# An antibody Fv against the cysteine loop region of arsenate reductase

A lone cysteine, in a loop just ahead of a helix, marked this site on arsenate reductase (glutaredoxin) from Gammaproteobacteria. The binder was an antibody Fv, with its heavy and light chains each numbered sequentially. All structures and effects described here came from computation, and none was measured in an experiment.

Target sequence: MWTIYYNGDCSKSRAAREFLISNGIEFTTVNYLEGMLTADDIQALYTLIGGDLDAMVRTGEDEFKVIEGSWHSLSAPEKFIFIAENPRVLQRPIVSNGKKAVIARPTADLIAALID

Starting Fv: VH: QVQLPESGPRLVKPSETLSLTCSVSGESISNDDFDWTWIRQHPGKGLEWIGNIDVKSDRDYSPSLKTRLTISIDTSKNQFYLRLNSATAADTAVYYCARFRFGYRGERLEPGRFNVWGQGTTVTVSS VL: DIVMTQSPLSLPVTPGEPASISCRSSQSLEFSKGYTALDWYLQKPGQSPQLLIYLASNRASGVPDRFSGSGSGTYFTLKISRVEAEDVGVYYCMQGLGIPLTFGQGTKVEIK

Here is the predicted structure of the unmutated complex.
Amino acid sequence: MWTIYYNGDCSKSRAAREFLISNGIEFTTVNYLEGMLTADDIQALYTLIGGDLDAMVRTGEDEFKVIEGSWHSLSAPEKFIFIAENPRVLQRPIVSNGKKAVIARPTADLIAALID
Amino acid sequence: QVQLPESGPRLVKPSETLSLTCSVSGESISNDDFDWTWIRQHPGKGLEWIGNIDVKSDRDYSPSLKTRLTISIDTSKNQFYLRLNSATAADTAVYYCARFRFGYRGERLEPGRFNVWGQGTTVTVSS
Amino acid sequence: DIVMTQSPLSLPVTPGEPASISCRSSQSLEFSKGYTALDWYLQKPGQSPQLLIYLASNRASGVPDRFSGSGSGTYFTLKISRVEAEDVGVYYCMQGLGIPLTFGQGTKVEIK
Repeated sequence: MWTIYYNGDCSKSRAAREFLISNGIEFTTVNYLEGMLTADDIQALYTLIGGDLDAMVRTGEDEFKVIEGSWHSLSAPEKFIFIAENPRVLQRPIVSNGKKAVIARPTADLIAALID
Repeated sequence: QVQLPESGPRLVKPSETLSLTCSVSGESISNDDFDWTWIRQHPGKGLEWIGNIDVKSDRDYSPSLKTRLTISIDTSKNQFYLRLNSATAADTAVYYCARFRFGYRGERLEPGRFNVWGQGTTVTVSS
Repeated sequence: DIVMTQSPLSLPVTPGEPASISCRSSQSLEFSKGYTALDWYLQKPGQSPQLLIYLASNRASGVPDRFSGSGSGTYFTLKISRVEAEDVGVYYCMQGLGIPLTFGQGTKVEIK
């Protein structure tokens, strides 16, 4: 089951959604700023992406600036909790086919890697 | 005619911040169709992508520079900016700004990623 | 990172003769059926890079038809059917698919 982690104010999120629609892919939309992603949900995304937690954070957000100096000393579980509690810092869009996920930036073209 | 002149100090001391401005003319930087890009070219080496920013300050950074890098945008001045902290001699390069086409938009594909470039500005990091 | 490898790195040419430059990517650049995120840029002496070929095989506006691009998957070729003196410079391939966006090392084309 395909899922897009989506922010409608993000042009890359809109392009990724357009990619899925244009390719006839059925998908569920997660509006992650409105929903409650748990630390376990963030860990699952981390695994699907292939284990690059630094790629999953938006370092320019005010919430990240608070913890910026200690980020690299946090454990992975502590980082998952932080992202879950501060969803604005999650990099987007994330597209998953259920087995793998990509952060579809700088373009939607990366979603093609999930199509077999 | 879209033009992207780069400006800023040509000499930067080690450990200081490298700061550049790209002034966009011939179109509005507020256009939601593009990202705005910094690319550099080291002496005797090839081109290196630095990062992108869009009109809403959404950013993508080169992983190798991410910890020192800030790209910002001022839509009222039609400008975007590069800041690279803790400069070293390895940051000596010609710096270009460029316009980036990012999106798959239905069946319409845009030509190339970088079809508009600035003229480049040389920055030397030296004592 | 997607690594882009060009060959040759230096290409001395005689005007009027053909030239060929290859580019190899560490992974496939196909992002949709028949569409490939590969650009070619030419940087003439003292100038900024300029777009030459996009989507592996399409000439940018104003590019003479002596330039052609081909290839798919991980192997790409830029050909100049008949080199002219104005074609000197450094040619770069670039993948436009993933972060970081990456360029080949460049191929310097110069007159013998």

The cysteine was target C10, followed by S11 and K12 in the helix. The site also included target R58, R92 and R105 in loops, and a stretch running from P106 and T107 into a second helix bearing D109. At the start, heavy D35 and D54 formed salt bridges with target K12, heavy D58 with the loop arginines, and heavy D60 with R105. Each design was made from the best one so far, called the template, and compared with it.

## 1. Heavy Y104L, heavy R113W and light L97Y

The sequence containing heavy Y104L, heavy R113W and light L97Y was predicted to bind the target more loosely. In CDR-H3, heavy R113 had packed on target T107 and formed a salt bridge with D109, whereas tryptophan made no steady contact. Heavy L104 also lost the tyrosine's faint touch on target E18.

Light Y97 hydrogen-bonded to target D109 and kept the packing on L110, but the pose shifted and heavy D54 lost its salt bridge with target K12. Removing the charged partner of D109 was a plausible cost, though it was not tested alone. The starting Fv remained the template.

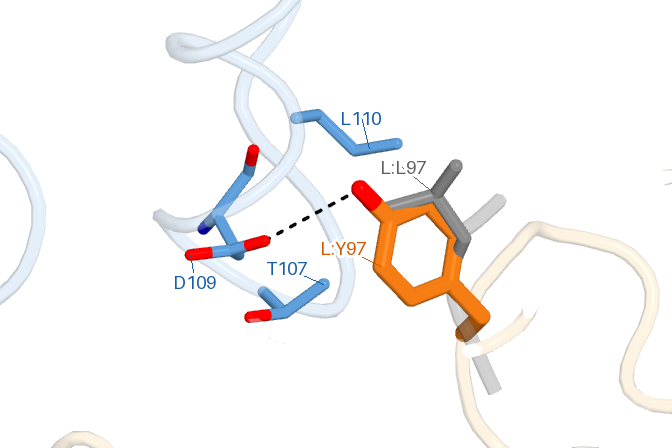
Light L97Y near target T107, D109 and L110, with the old side chain in gray, the new one in orange and target residues in blue. Each close-up shows one of several predicted models, with close polar atoms joined by dashes; a bond that most other predictions lack is treated as absent in the text.

## 2. Heavy F102S and E107L

The variant with heavy F102S and E107L was likely a tighter binder than the template, according to the prediction. In CDR-H3, heavy F102 had packed on target S11 and K12, which the smaller serine only grazed. Heavy L107 packed on target S22, where glutamate had made no steady contact.

Heavy D35 and D54 both gained hydrogen bonds to target S11. Removing the ring may have let these aspartates approach, but the two mutations could not be credited separately. Both were carried into the new template.

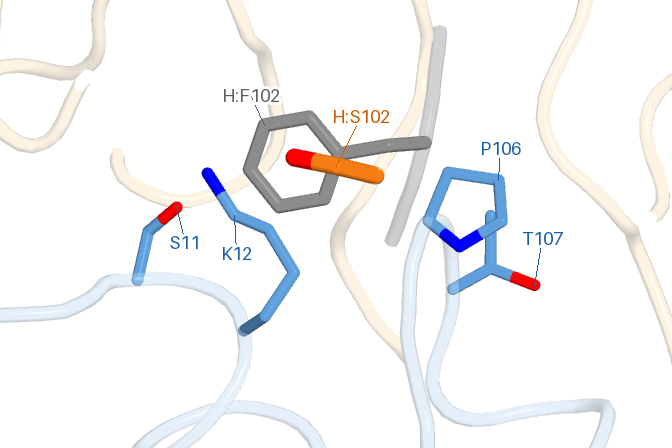
Heavy F102S beside target S11, K12, P106 and T107.

## 3. Heavy R101N

For the heavy R101N mutant, predicted target binding was diminished. The CDR-H3 arginine had only brushed target T107, and asparagine made no steady contact, so direct contacts explained little. Elsewhere, heavy R59, K66 and L107 lost contacts with target R58, E68 and S22, respectively. The arginine may have helped shape the loop, and it was retained.

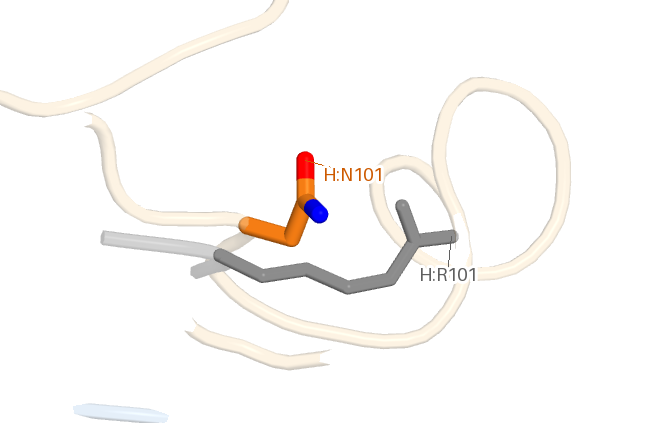
Heavy R101N, with no target residue close enough to be drawn.

## 4. Heavy L109P

The sequence containing heavy L109P was predicted to bind about as tightly as the template. Leucine at this CDR-H3 position had packed on target D109 and A112, and proline kept only the D109 contact. The loop apparently tolerated a more rigid backbone here, and the A112 contact seemed dispensable. The mutation was not carried forward.

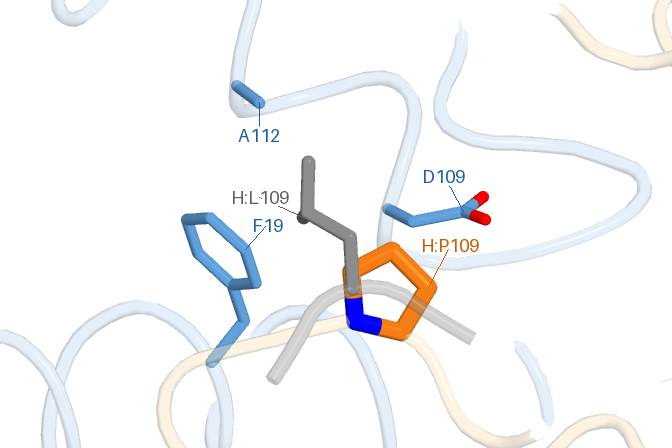
Heavy L109P near target F19, D109 and A112.

## 5. Heavy D54E, heavy Y104H and light S32T

The variant with heavy D54E, heavy Y104H and light S32T came out as likely a far looser binder, with no reliable pose in the model. In the template, heavy D54 in CDR-H2 had hydrogen-bonded to the side chain and backbone of target S11. Heavy Y104 had lain against target E18, F19 and S22 and hydrogen-bonded to N23, while light S32 had packed on target A112. Without a pose, the loss could not be traced to any of these contacts, and the template stayed.

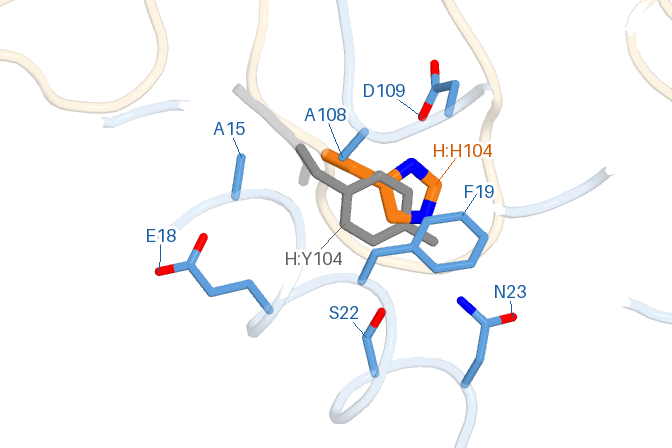
Heavy Y104H with target A15, E18, F19, S22, N23, A108 and D109.

## 6. Heavy D54E and S102A

In the mutant combining heavy D54E and S102A, predicted binding was greatly diminished, and again the Fv could not be placed with confidence. Both positions had faced target S11, heavy D54 through hydrogen bonds and heavy S102 only lightly. Lengthening the acid while removing a nearby hydroxyl may have upset this polar patch. D54E, shared with design 5, was a suspect, but neither design isolated it. Both mutations were dropped.

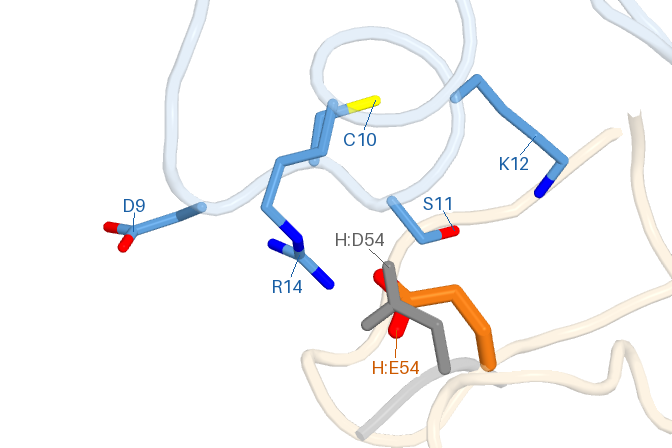
Heavy D54E beside target D9, C10, S11, K12 and R14.

## 7. Heavy D60E

The sequence containing heavy D60E was predicted to bind far more loosely. Glutamate kept this CDR-H2 position's salt bridge with target R105 and even added packing on it. However, heavy D35 lost its hydrogen bond to target S11, and heavy D58 lost its contacts with target C10 and K12. The extra methylene probably displaced the neighboring acids, so conserving the charge was not enough. The template kept D60.

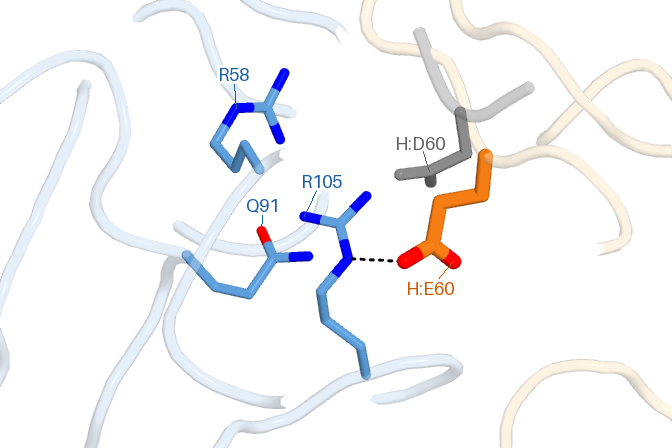
Heavy D60E near target R58, Q91 and R105.

## 8. Heavy D35E, heavy K56Y and light F31H

The variant with heavy D35E, heavy K56Y and light F31H was computed to be a far looser binder and had no dependable pose. Heavy D35 in CDR-H1 had held target S11 by a hydrogen bond and K12 by a salt bridge. Heavy K56 had packed on target D9, close to the like charge of R14, and light F31 had covered target D109 and L110. A longer acid, a bulky ring or a more polar ring could each have disturbed these fits. None was carried forward.

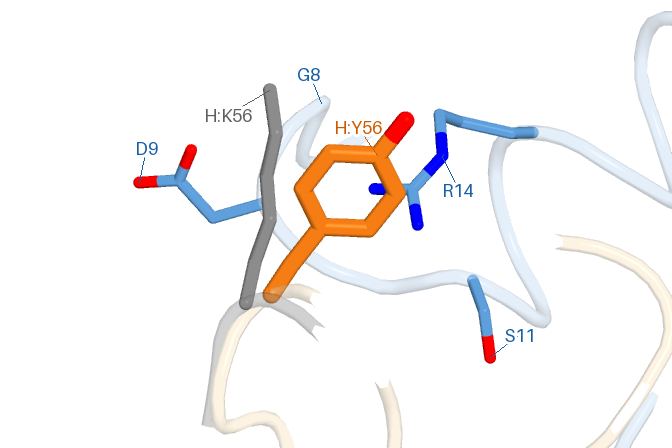
Heavy K56Y, with the variant laid onto the earlier design's pose, near target G8, D9, S11 and R14.

## 9. Heavy K56S and D58S

With heavy K56S and D58S in CDR-H2, predicted target binding was diminished. Heavy D58 had packed on target C10 and formed salt bridges with K12, R58, R92 and R105, whereas serine offered only a hydrogen bond to R105. Heavy S56 left target D9 and hydrogen-bonded to S11, while heavy D35 and D54 lost hydrogen bonds to that residue. Taking an acid out of such a basic pocket was the likeliest cost, although it was not isolated. The template was unchanged.

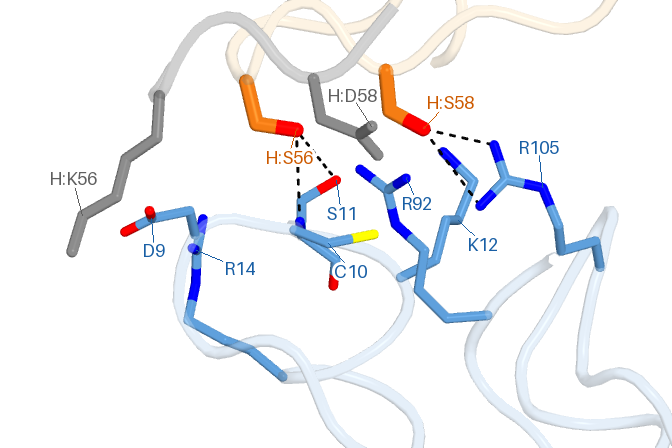
Heavy D58S and K56S with target D9, C10, S11, K12, R14, R92 and R105.

## 10. Heavy K56L, heavy L109I and light L97D

The sequence containing heavy K56L, heavy L109I and light L97D was predicted to bind much more loosely. Heavy L56 scarcely reached target D9, and heavy I109 lost the leucine's packing on target D109 and A112. Light D97 in CDR-L3 packed on target L110 but brought a negative charge close to D109, which was probably repulsive. Heavy D35 and D54 also lost hydrogen bonds to target S11. With several possible causes, no single mutation could be blamed, and all were dropped.

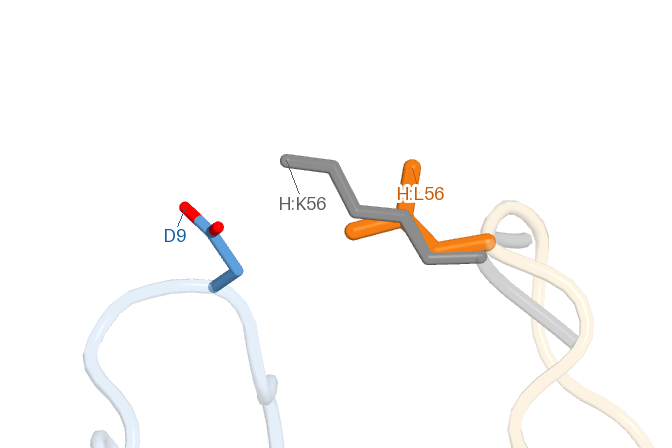
Heavy K56L near target D9, with the old binder laid onto the new pose.

## 11. Heavy D54E

The variant with heavy D54E alone was likely a looser binder than the template in the prediction. Glutamate still packed on and hydrogen-bonded to target S11, but lost the bond to its backbone. Heavy D35 also lost its hydrogen bond to target S11, and heavy D58 its salt bridge with target K12.

The longer acid seemed to fit poorly, and D54 was retained. Because this loss was smaller than in designs 5 and 6, the accompanying mutations probably contributed there.

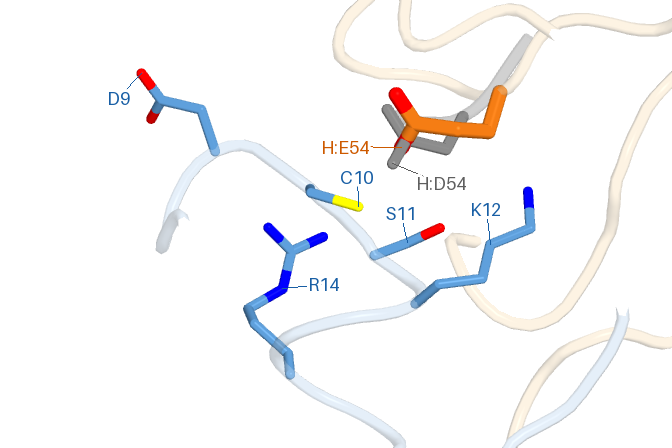
Heavy D54E beside target D9, C10, S11, K12 and R14.

## 12. Heavy F100Y, S102F and L107E

For the mutant with heavy F100Y, S102F and L107E, predicted binding was sharply diminished. This design reversed design 2 and added a hydroxyl to the ring at heavy position 100, which kept its packing on target P106 but lost T107. Heavy E107 only grazed target S22.

Heavy F102 packed on target S11, K12, A15 and T107, yet heavy D35 lost its hydrogen bond to S11. This fitted the idea that a ring crowded the aspartate, without proving it. The template stayed.

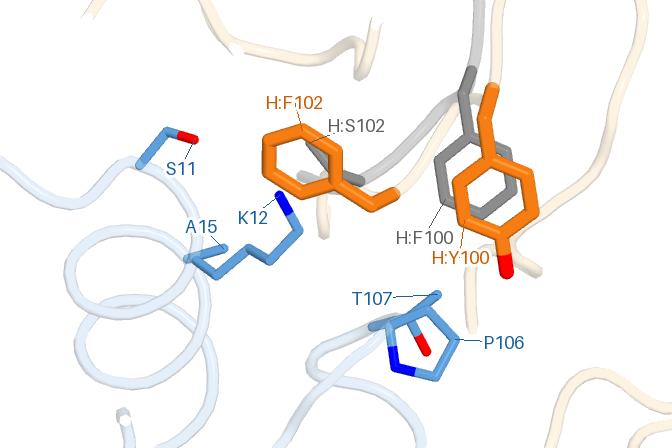
Heavy S102F and F100Y near target S11, K12, A15, P106 and T107.

## 13. Heavy D58E

The sequence containing heavy D58E was predicted to bind the target more loosely. Glutamate kept the packing on target C10 and the salt bridges with R58, R92 and R105, but lost the one with K12. Aspartate apparently had the right length to meet the lysine and the arginines together, which neither glutamate nor serine had done. D58 was retained.

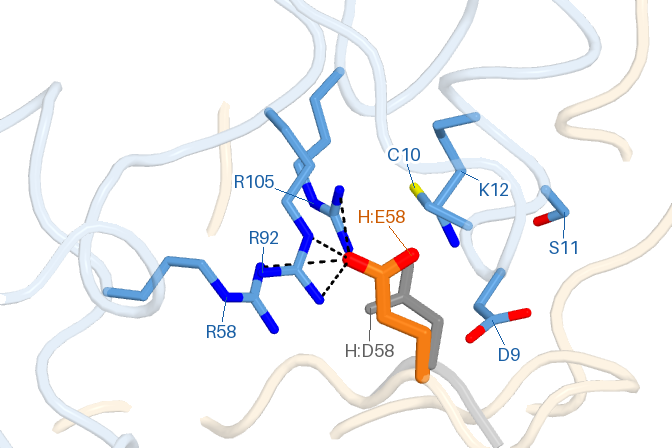
Heavy D58E among target D9, C10, S11, K12, R58, R92 and R105.

## 14. Heavy D54K

The variant with heavy D54K was modelled as a far looser binder. Lysine packed on target S11 but made none of the aspartate's hydrogen bonds. Heavy D35, K56 and D58 also lost contacts with target S11, D9 and C10, respectively. Lysine was too long, it seemed, like glutamate, and its positive charge near target K12 and R14 probably added to the cost. The mutation was dropped.

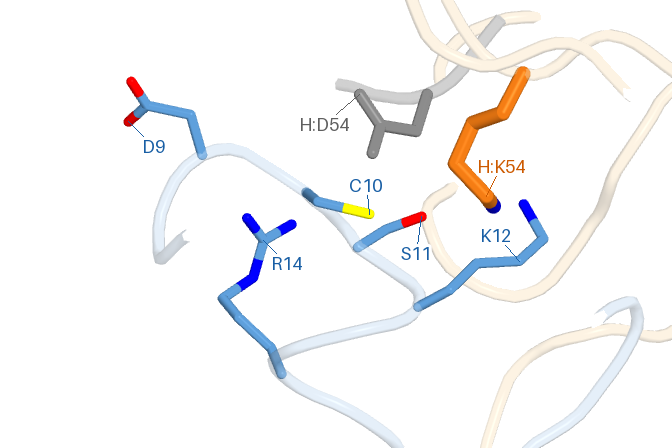
Heavy D54K beside target D9, C10, S11, K12 and R14.

## 15. Heavy S102L

In the heavy S102L mutant, predicted target binding was enhanced. Where serine had made only glancing contacts, leucine packed on target S11, K12 and A15, and its backbone hydrogen-bonded to that of A108. Heavy D60 gained a salt bridge with target K12, although heavy L107 and L109 lost packing on target S22 and D109.

Leucine appeared to fill the space while leaving the hydrogen bond from heavy D35 to target S11 intact, a bond absent with phenylalanine. This design became the template.

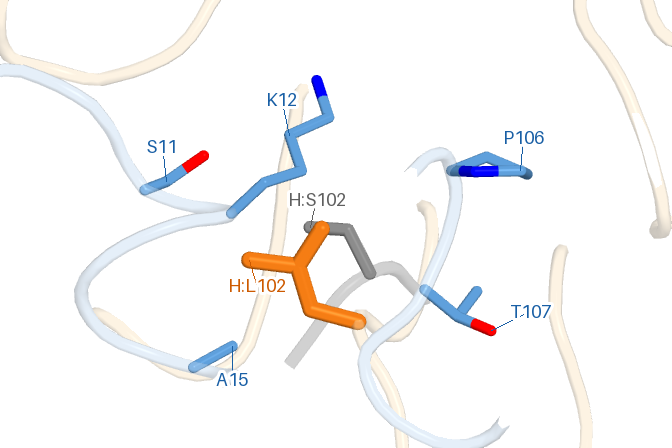
Heavy S102L near target S11, K12, A15, P106 and T107.

## 16. Heavy R59T, Y104S and G112I

The sequence containing heavy R59T, Y104S and G112I was predicted to bind more tightly. Heavy Y104 had packed on target F19, whereas serine hydrogen-bonded to target D109 through both side chain and backbone. Heavy T59 barely reached target R105, but replacing arginine removed a positive charge near the basic loops. Heavy position 112 made no steady contact before or after.

Heavy L107 and L109 gained packing on target N23 and D109, suggesting that CDR-H3 had resettled, and heavy D54 replaced D60 as a partner of target K12. The mutations could not be credited individually, and all entered the template.

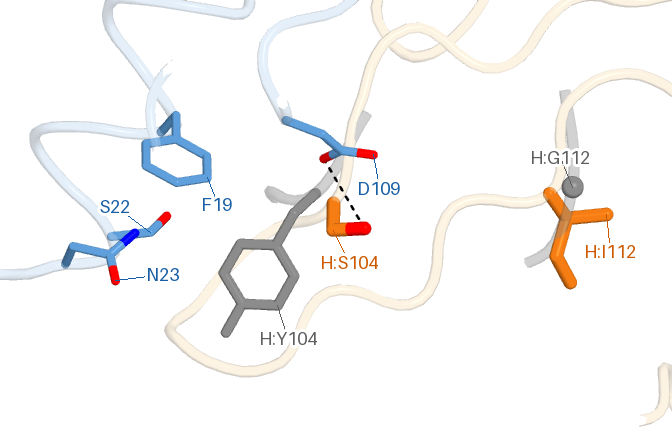
Heavy Y104S and G112I with target F19, S22, N23 and D109.

## 17. Light S32R

The variant with light S32R was likely on par with the template in predicted binding. This CDR-L1 serine had packed on target A112 and hydrogen-bonded to its backbone. Arginine lost that bond but extended the packing to target I115, apparently an even trade. The template kept S32.

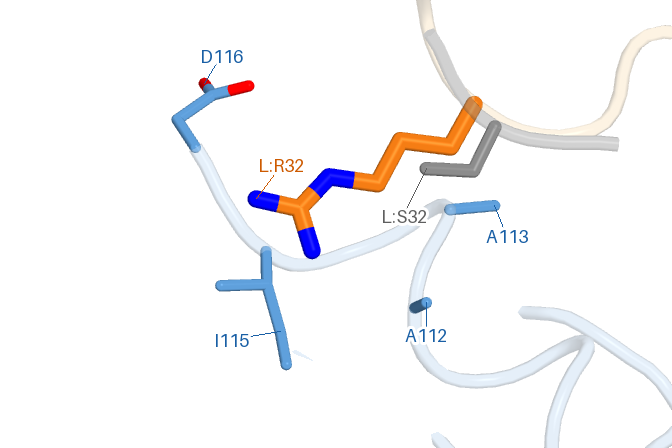
Light S32R near target A112, A113, I115 and D116.

## What the predictions favored

Design 16 was the best overall, with a confidently modelled interface and far tighter predicted binding than the starting Fv. It differed from the start by heavy R59T, F102L, Y104S, E107L and G112I.

Final Fv: VH: QVQLPESGPRLVKPSETLSLTCSVSGESISNDDFDWTWIRQHPGKGLEWIGNIDVKSDTDYSPSLKTRLTISIDTSKNQFYLRLNSATAADTAVYYCARFRLGSRGLRLEPIRFNVWGQGTTVTVSS VL: DIVMTQSPLSLPVTPGEPASISCRSSQSLEFSKGYTALDWYLQKPGQSPQLLIYLASNRASGVPDRFSGSGSGTYFTLKISRVEAEDVGVYYCMQGLGIPLTFGQGTKVEIK

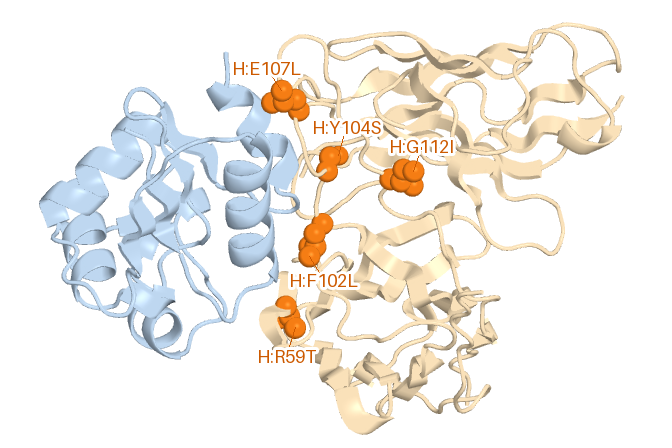
The whole final complex, with the target in pale blue, the binder in pale orange and the side chains that differ from the start as orange spheres.

The predictions favored short acids against the basic face of the target. Heavy D35 and D54 held target S11 and K12, heavy D58 reached K12, R58, R92 and R105, and heavy D60 paired with R105. Length mattered as well as charge, since glutamate alone at heavy 54, 58 or 60 weakened predicted binding.

Beside these acids, the models favored a medium-sized aliphatic side chain at heavy 102, with leucine against target S11, K12 and A15. The best design also covered target P106, T107 and L110 with hydrophobic heavy F100, light I99 and light F31. It met target D109 with a positive charge and a hydrogen-bond donor, heavy R113 and S104. Heavy L109P and light S32R were tolerated without gain.

The changes to avoid were longer acids or a lysine in the aspartate cluster, and replacing heavy R101 with asparagine. On the weaker evidence of combined mutations, the predictions also disfavored an aromatic ring at heavy 102, loss of the charge at heavy 58 or 113, and an acid facing target D109.